A minibinder for a gluconate 2-dehydrogenase subunit 3-like protein

Let us begin with the surface the binder is to cover, a stretch of helices and loops mixing aromatic, small and charged side chains. It belongs to our target, a gluconate 2-dehydrogenase subunit 3-like protein from Cytophagales.

Here is the target: MSQLLLITVADFLEFWPLSRNTAPELVDPYIRKAQLFDVRPLLTAEEWAGFERNLGNGSSEFPGVEFDPAEFLATPPTSGWDNPTLAALWTGFVRPLLVTEAFRRLLLWHGTHMTGNGAETFSDGSNQPISASRRAELKADVEAERNLYAGRLQAALRAYRGPQPTTTCGNSRRRPGRGSVTFHAI

And here is the starting binder, 66 residues with two helices: HHHSRSRRRRRRRLRRILREAFESYSAARERWLASGPDSGSEEGREIRAAYLELQDAFLALQRALR

A model of the two together, with the target as the first chain:
Amino acid sequence: MSQLLLITVADFLEFWPLSRNTAPELVDPYIRKAQLFDVRPLLTAEEWAGFERNLGNGSSEFPGVEFDPAEFLATPPTSGWDNPTLAALWTGFVRPLLVTEAFRRLLLWHGTHMTGNGAETFSDGSNQPISASRRAELKADVEAERNLYAGRLQAALRAYRGPQPTTTCGNSRRRPGRGSVTFHAI
Amino acid sequence: HHHSRSRRRRRRRLRRILREAFESYSAARERWLASGPDSGSEEGREIRAAYLELQDAFLALQRALR
């Protein structure tokens, strides 16, 4: 029962300096974790099911090939990937965050495994570890862009879902404007 | 009454900007695919820049629709 993976190595290559020769099997576990723990919890079940339905080929295809943003803004269709609201949400906001969260996890793993394995070379043939300074710079960049994409996704979700009363959502895990902390009954 | 016309003109402009951002992103992606996809390439940086502009255009339109 493996989860459908919504992105591939090609999606990473648009955003982060991953070798194009990276085996898909190396990245797939991190894609799955990013989907399960980092991105799906931000979405409703209906939104996630819509992405799965429209990306169910197992390979991510850009909706721009068949997507018309003028049609999205004028009269959004509601069937399949022909839902341009979901397509725009995916293309502009969810996909960048998912790629970045998966890369963040891969980078952490890379710092513990890939630099010491001489038999498994991803580098230019030198098999040298990334310097601690270079790794720290890349990690900082990844985390900064993750925060940017997460904030932008949240803004897009508010706009996509429309005006909604937030009082119900705030009751159990609320936005404590005054620090009204429920110390343990959550 | 002129608030309504002003909002309609602004929304129309923002929709055009969003469409242009999608087209720019699509064109950059096609160049990137044709050049042998590599995240460190100039084409890869172009896609990322276009992606940010696409996000900004979407959010600007959503604010204007509110």
């Amino acid at each position: 029962m493996s989860q459908l993976l919504l992105i591939t190595v090609a999606d990473f290559l648009e955003f982060w300096p991953l070798s194009r020769n990276t085996a898909p099997e190396l990245v797939d576990p991190y894609i799955r974790k990013a989907q399960l723990f980092d991105v799906r919890p931000l979405l409703t079940a209906e939104e996630w099911a819509g992405f799965e339905r429209n990306l169910g080929n197992g390979s991510s295809e850009f909706p721009g090939v068949e997507f018309d943003p003028a049609e999205f803004l004028a009269t959004p269709p509601t069937s399949g990937w022909d839902n341009p609201t979901l397509a725009a949400l995916w293309t502009g906001f969810v996909r960048p965050l998912l790629v970045t969260e998966a890369f963040r996890r891969l980078l952490l793993w890379h710092g513990t495994h890939m630099t010491g394995n001489g038999a498994e070379t991803f580098s230019d043939g030198s098999n040298q570890p990334i310097s601690a300074s270079r790794r720290a710079e890349l990690k900082a960049d990844v985390e900064a862009e993750r925060n940017l994409y997460a904030g932008r996704l949240q803004a897009a979700l508010r706009a996509y879902r429309g005006p909604q009363p937030t009082t119900t959502c705030g009751n159990s895990r609320r936005r404590p404007g005054r620090g009204s902390v429920t110390f343990h009954a959550i | 009454h002129h608030h309504s016309r002003s909002r309609r003109r602004r929304r129309r402009r923002l929709r055009r900007i969003l469409r242009e951002a999608f087209e720019s992103y699509s064109a950059a992606r096609e160049r990137w695919l044709a050049s042998g996809p590599d995240s460190g390439s100039e084409e890869g940086r172009e896609i990322r820049a276009a992606y940010l502009e696409l996000q900004d255009a979407f959010l600007a339109l959503q604010r204007a629709l509110r």

Every structure and outcome here comes from computation, with nothing measured. Replacements are always in the binder, and each mutant is built on and compared with the current lead, the best design so far. That role falls first to the starting design, which the model cannot place on the target with confidence.

The mutant with phenylalanine in place of Arg15 and methionine in place of both Trp32 and Gln55 loses predicted affinity. Both helices give up a polar side chain, but we have no trustworthy contacts to explain the loss.

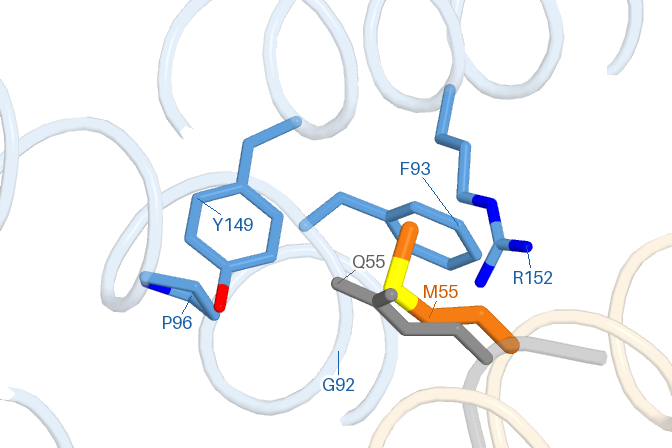
Methionine in place of Gln55, old side chain gray and new orange, with target Gly92, Phe93 and Arg152 in blue. In every panel, a dashed line is a polar contact in that particular model; the text goes by what most predictions agree on, which may be fewer bonds.

For histidine in place of Arg19, valine in place of Ile47 and tyrosine in place of Arg48, the model reports impaired binding. Each helix sheds positive charge, though what those positions face is uncertain.

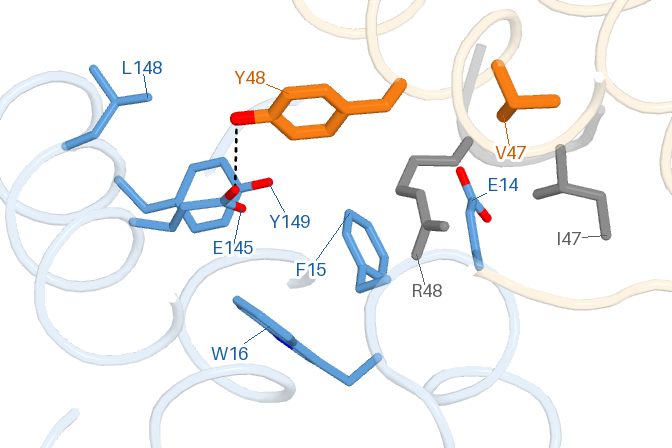
Tyrosine in place of Arg48 and valine in place of Ile47, with target Glu14, Phe15 and Glu145.

Methionine in place of both Gln55 and Phe58, with asparagine in place of Asp56, is expected to lower affinity. The second helix loses a ring and a negative charge, and its placement remains unresolved.

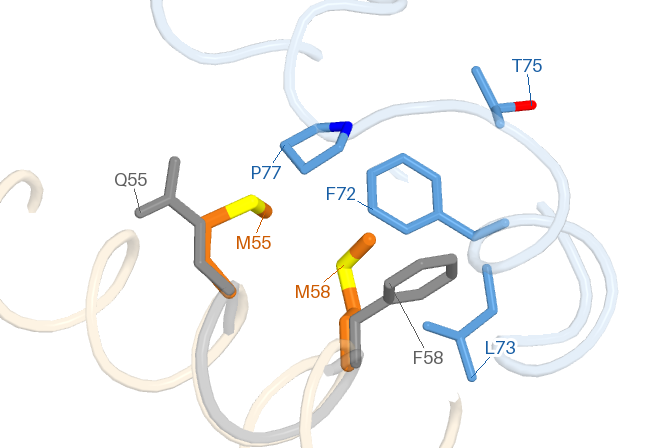
Methionine in place of Gln55 and Phe58, old binder overlaid on the new pose, with target Phe72 and Leu73.

We assess tryptophan in place of Arg29, arginine in place of Pro37 and tyrosine in place of Gln55; the modelled binder underperforms the current lead. Extra aromatic rings and a presumably looser connecting loop yield no convincing complex.

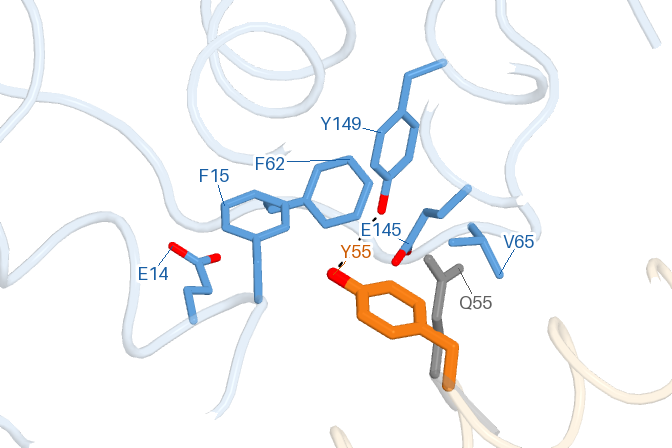
Tyrosine in place of Gln55, old binder overlaid, with target Glu14, Phe15 and Tyr149.

The mutant with tyrosine in place of Ile47, lysine in place of Tyr51 and phenylalanine in place of Leu52 loses computed affinity. These sit on neighbouring turns of the second helix, whose partners we cannot identify.

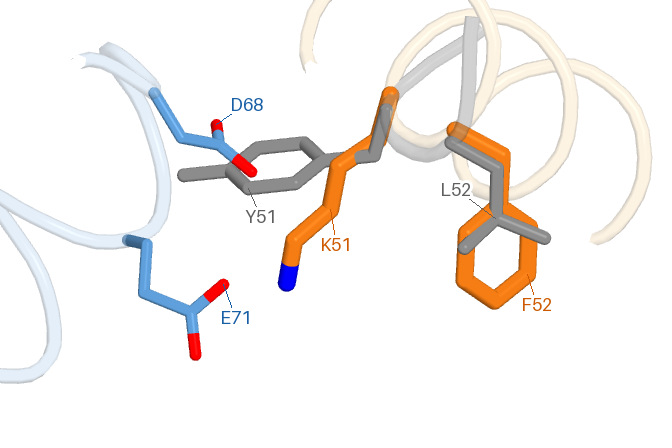
Lysine in place of Tyr51 and phenylalanine in place of Leu52, old binder overlaid, with target Asp68 and Glu71.

For lysine in place of Tyr25, tyrosine in place of Leu52 and arginine in place of Gln62, the prediction is impaired binding. Both helices gain positive charge without finding a definite site.

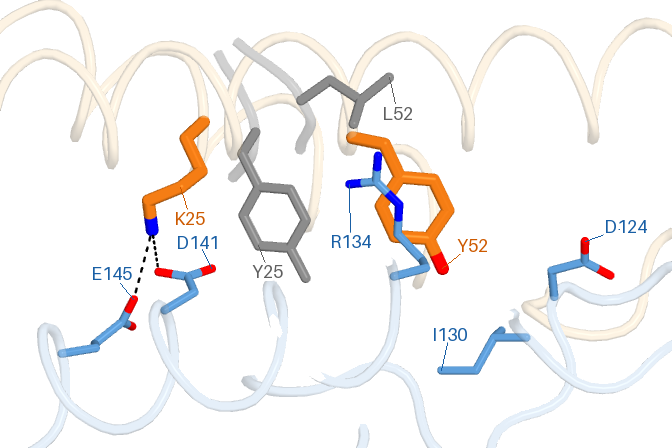
Lysine in place of Tyr25 and tyrosine in place of Leu52, old binder overlaid, with target Asp124 and Arg134.

Isoleucine in place of Phe22, tyrosine in place of Leu52 and lysine in place of Leu59 are expected to reduce affinity. The second helix becomes more polar, but the structure is too uncertain to supply a reason.

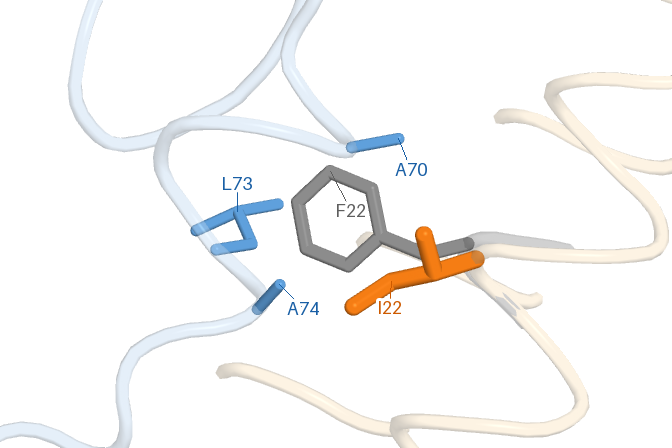
Isoleucine in place of Phe22, old binder overlaid, with target Ala70, Leu73 and Ala74.

We try aspartate in place of Tyr25 and threonine in place of both Leu54 and Leu59; the binder is predicted to trail the current lead. Aspartate and threonine are relatively poor helix formers, which may matter, though we have no reliable contacts to consult.

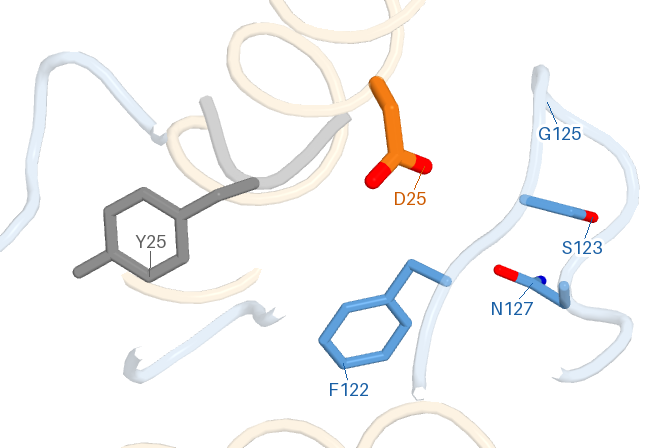
Aspartate in place of Tyr25, old binder overlaid, with target Phe122, Ser123 and Asn127.

The mutant with leucine in place of Arg29, tryptophan in place of Ile47 and isoleucine in place of Arg48 loses modelled affinity. The added hydrophobic surface does not settle where the binder sits.

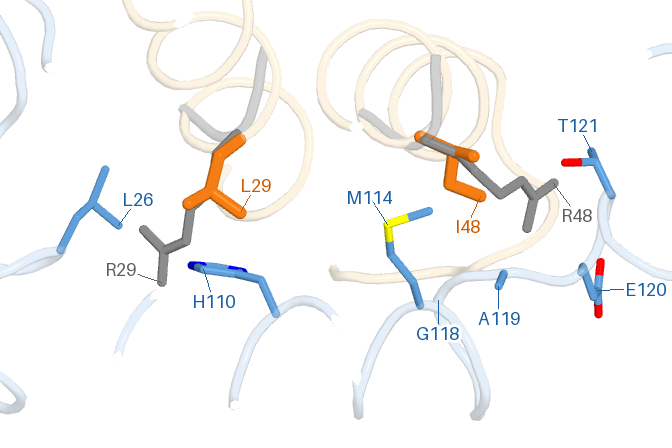
Isoleucine in place of Arg48 and leucine in place of Arg29, old binder overlaid, with target His110 and Met114.

For glycine in place of Pro37, glutamate in place of Phe58 and histidine in place of Leu59, the model returns weaker binding. The second helix trades hydrophobic groups for polar ones, again without a dependable placement. The starting design is still the current lead.

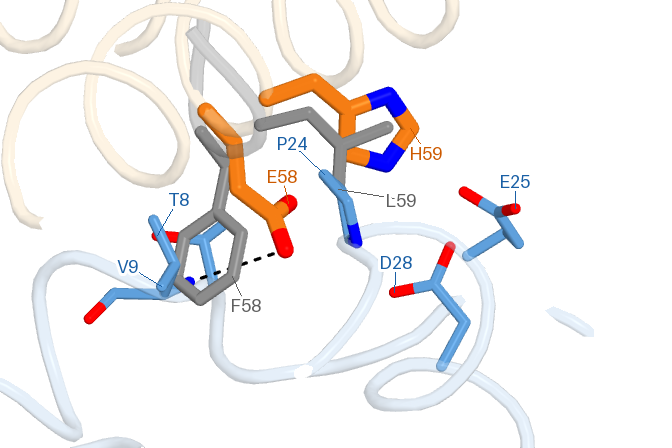
Glutamate in place of Phe58 and histidine in place of Leu59, old binder overlaid, with target Val9 and Glu25.

Proline in place of Ser4, glutamine in place of Phe22 and isoleucine in place of Leu59 are expected to raise affinity greatly. Now we have a credible complex. Ile59, on the second helix, rests against target Phe93, Ala155 and Ala156, a nonpolar patch that plausibly suits its branched shape. Pro4 and Gln22, on the first helix, make no lasting target contact, although removing Phe22 might eliminate a competing sticky spot. The credit cannot be divided, and all three go forward.

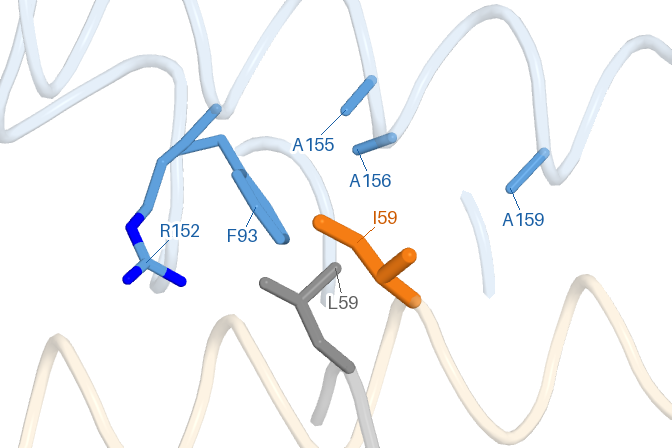
Isoleucine in place of Leu59, with target Phe93, Ala155 and Ala156.

We assess phenylalanine in place of Leu18, leucine in place of Ile47 and tyrosine in place of Leu54; the modelled binder outperforms the current lead. Leu54 only grazes target Thr91 and Gly92, whereas Tyr54 lies against both and against Ala88. From the first helix, Phe18 also reaches target Ala88, where leucine has no steady partner. Small target residues probably leave room for broad rings. Binder position 47 still touches target Glu14, while Arg48 loses its salt bridge to target Glu145. This mutant becomes the current lead.

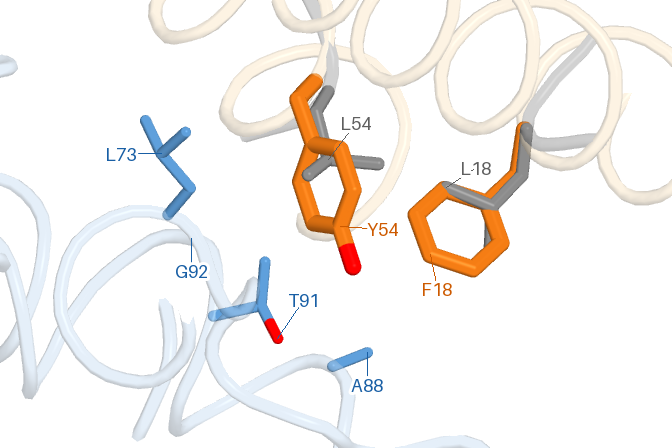
Tyrosine in place of Leu54 and phenylalanine in place of Leu18, with target Ala88, Thr91 and Gly92.

The mutant with lysine in place of Leu47, leucine in place of Tyr51 and aspartate in place of Arg66 loses a great deal of predicted affinity. In the current lead, Leu47 touches target Glu14, and Tyr51 hydrogen bonds to target Glu14 and Arg95 while covering Phe15, Gly92 and Pro96. The binder's terminal Arg66 touches target Ala159 and Gly162 and hydrogen bonds to the backbone of Arg158, a donor role aspartate cannot fill. The mutant has no reliable placement, so we cannot tell which change matters, and we set it aside.

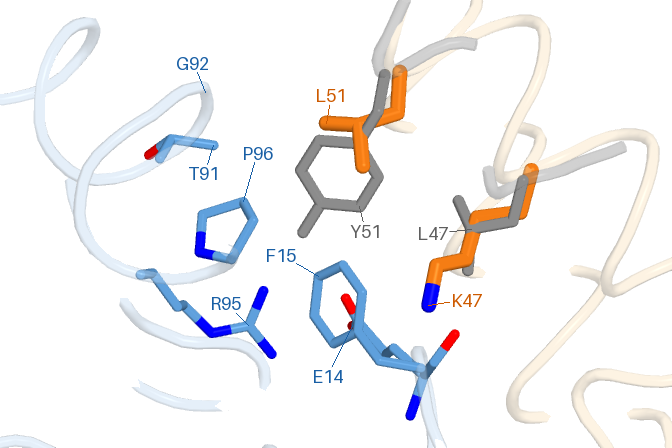
Leucine in place of Tyr51 and lysine in place of Leu47, laid onto the earlier pose, with target Glu14, Phe15 and Arg95.

For isoleucine in place of Tyr25, phenylalanine in place of Trp32 and glutamine in place of Phe58, the model reports severely impaired binding. Ile25 gives up the tyrosine's hydrogen bond to target Glu14 and its contact with Thr91, while Phe32 still meets target Leu13 and Glu14. Phe58 spans target Thr85, Ala88, Leu89, Phe93 and Ala156, but glutamine keeps only Ala88 and Phe93, suggesting that an amide fits this largely nonpolar patch poorly. The binder also shifts, and its Tyr51 leaves target Gly92. Any of these losses may contribute, and the current lead stands.

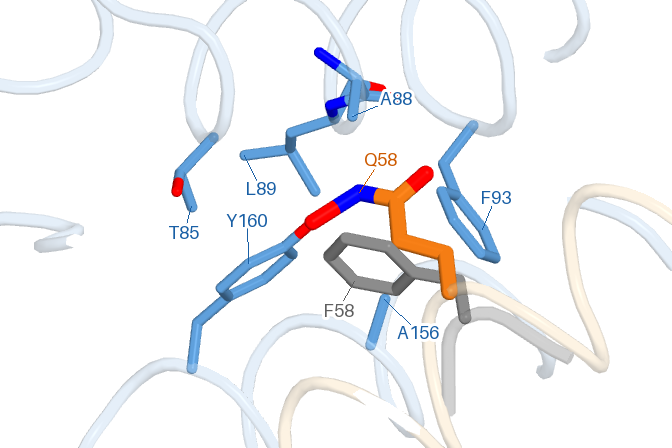
Glutamine in place of Phe58, with target Ala88, Leu89, Phe93 and Ala156.

Valine in place of Glu23, glutamine in place of Glu46 and leucine in place of Tyr51 are expected to raise affinity. Positions 23 and 46 shed negative charge, with no steady target contact before or after. Leu51 forfeits the hydrogen bonds to target Glu14 and Arg95 yet still covers Phe15, Gly92 and Pro96, so nonpolar packing may be enough here. Elsewhere, the backbone of binder Ser39 gains a hydrogen bond to that of target Leu13, and binder Arg48 gains one to the backbone of target Glu14. Binder Arg29 loses its salt bridge to target Glu14, and Phe58 loses touch with target Leu89. We keep all three replacements. Notice that Leu51 also appears alongside Lys47 and Asp66, which now look the likelier causes of that mutant's loss.

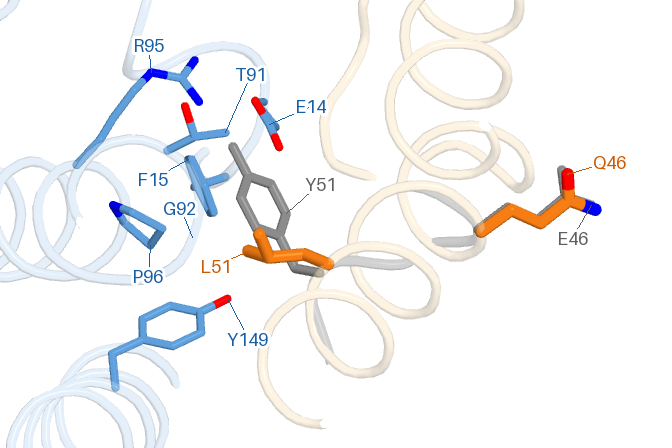
Leucine in place of Tyr51 and glutamine in place of Glu46, with target Phe15, Gly92 and Pro96.

We try alanine in place of Glu53 and leucine in place of both Tyr54 and Ile59; the binder is predicted to fall far behind the current lead, which stays. Glu53 has no steady target partner, but Tyr54 covers target Ala88, Thr91 and Gly92, and Ile59 meets target Phe93, Ala155 and Ala156. With the original leucines back, the placement is uncertain again, suggesting that shape matters beyond hydrophobicity at one or both positions.

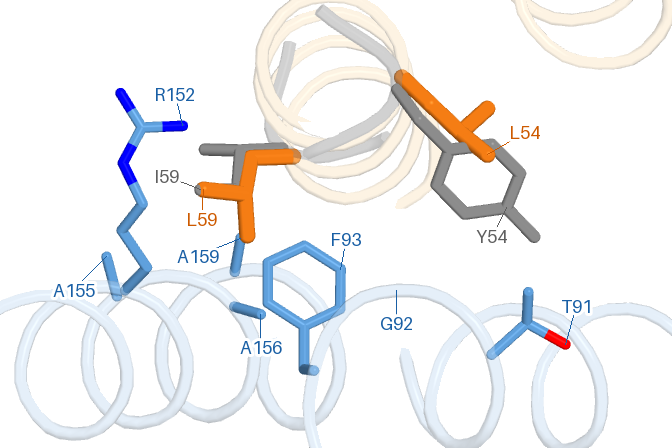
Leucine in place of Tyr54 and Ile59, laid onto the earlier pose, with target Gly92, Phe93 and Ala156.

The mutant with valine in place of Phe18, histidine in place of Arg29 and methionine in place of Ser39 loses computed affinity sharply. Valine may be too short to reach target Ala88 as Phe18 does. Methionine may crowd the loop where Ser39 bonds to target Leu13 and nestles against Phe15 and Trp16. Arg29 sits near the like charge of target Arg95, yet removing it does not rescue this combination. The new contacts cannot be trusted, and we keep the current lead.

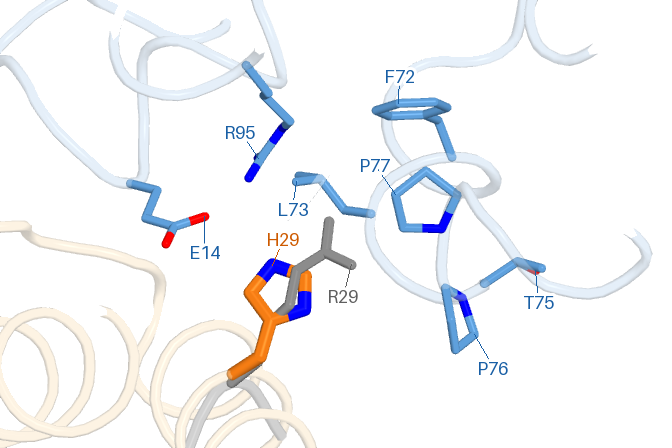
Histidine in place of Arg29, laid onto the earlier pose, with target Glu14 and Arg95.

For asparagine in place of Arg29, serine in place of Asp56 and phenylalanine in place of Arg63, the prediction is greatly impaired binding. The charge near target Arg95 goes again, but so do Asp56's salt bridge to target Arg152 and the arginine resting on target Ala159. The lost charge pair is a plausible cause, though the mutant gives no dependable complex to check. It is not carried forward.

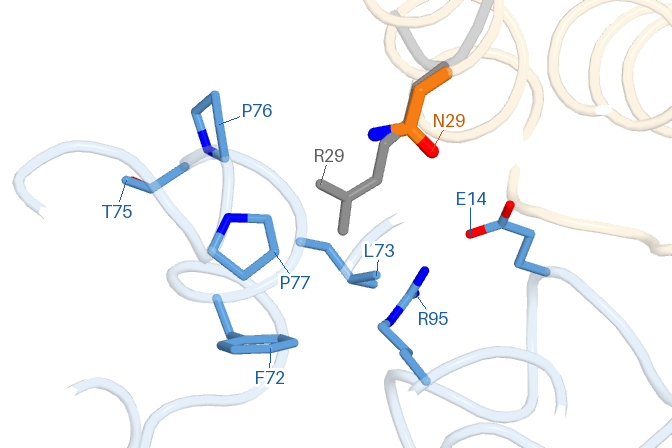
Asparagine in place of Arg29, laid onto the earlier pose, with target Glu14, Leu73 and Arg95.

The best design overall therefore carries Pro4, Phe18, Gln22, Val23, Gln46, Leu47, Leu51, Tyr54 and Ile59. Its interface is confidently modelled, and its predicted binding is far better than the starting design's.

Here is its sequence: HHHPRSRRRRRRRLRRIFREAQVSYSAARERWLASGPDSGSEEGRQLRAALLEYQDAFIALQRALR

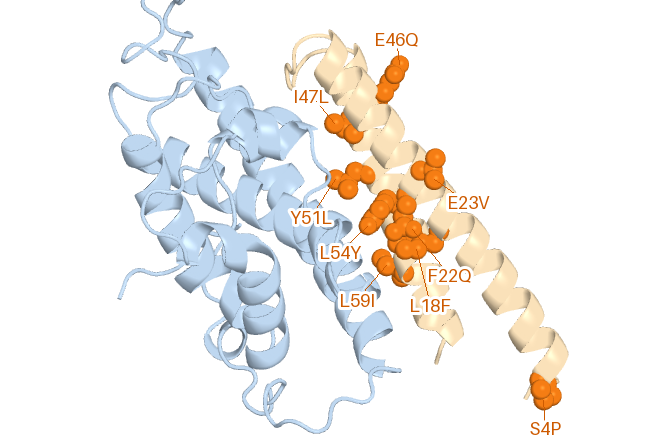
The whole final complex, target pale blue and binder pale orange, with side chains that differ from the start as orange spheres.

So what does this target want? Bearing in mind that the replacements come in groups, the predictions favor a second helix with a well-shaped hydrophobic face: Leu51 against target Phe15 and Pro96, Tyr54 over target Ala88 and Gly92, and aromatic Phe58 and branched Ile59 around target Phe93 and Ala156. Beside that face, polar Gln55 and acidic Asp56 engage target Arg152. The first helix adds rings, with Phe18 on target Ala88 and Tyr25 and Trp32 at target Glu14, while the binder's small Ser39 and long Arg48 hydrogen bond to the target's backbone. The predictions disfavor combinations that strip the rings from binder positions 18, 25, 54 or 58, return leucine to 59, enlarge 39, remove the acid at 56, or put lysine at 47 together with aspartate at 66.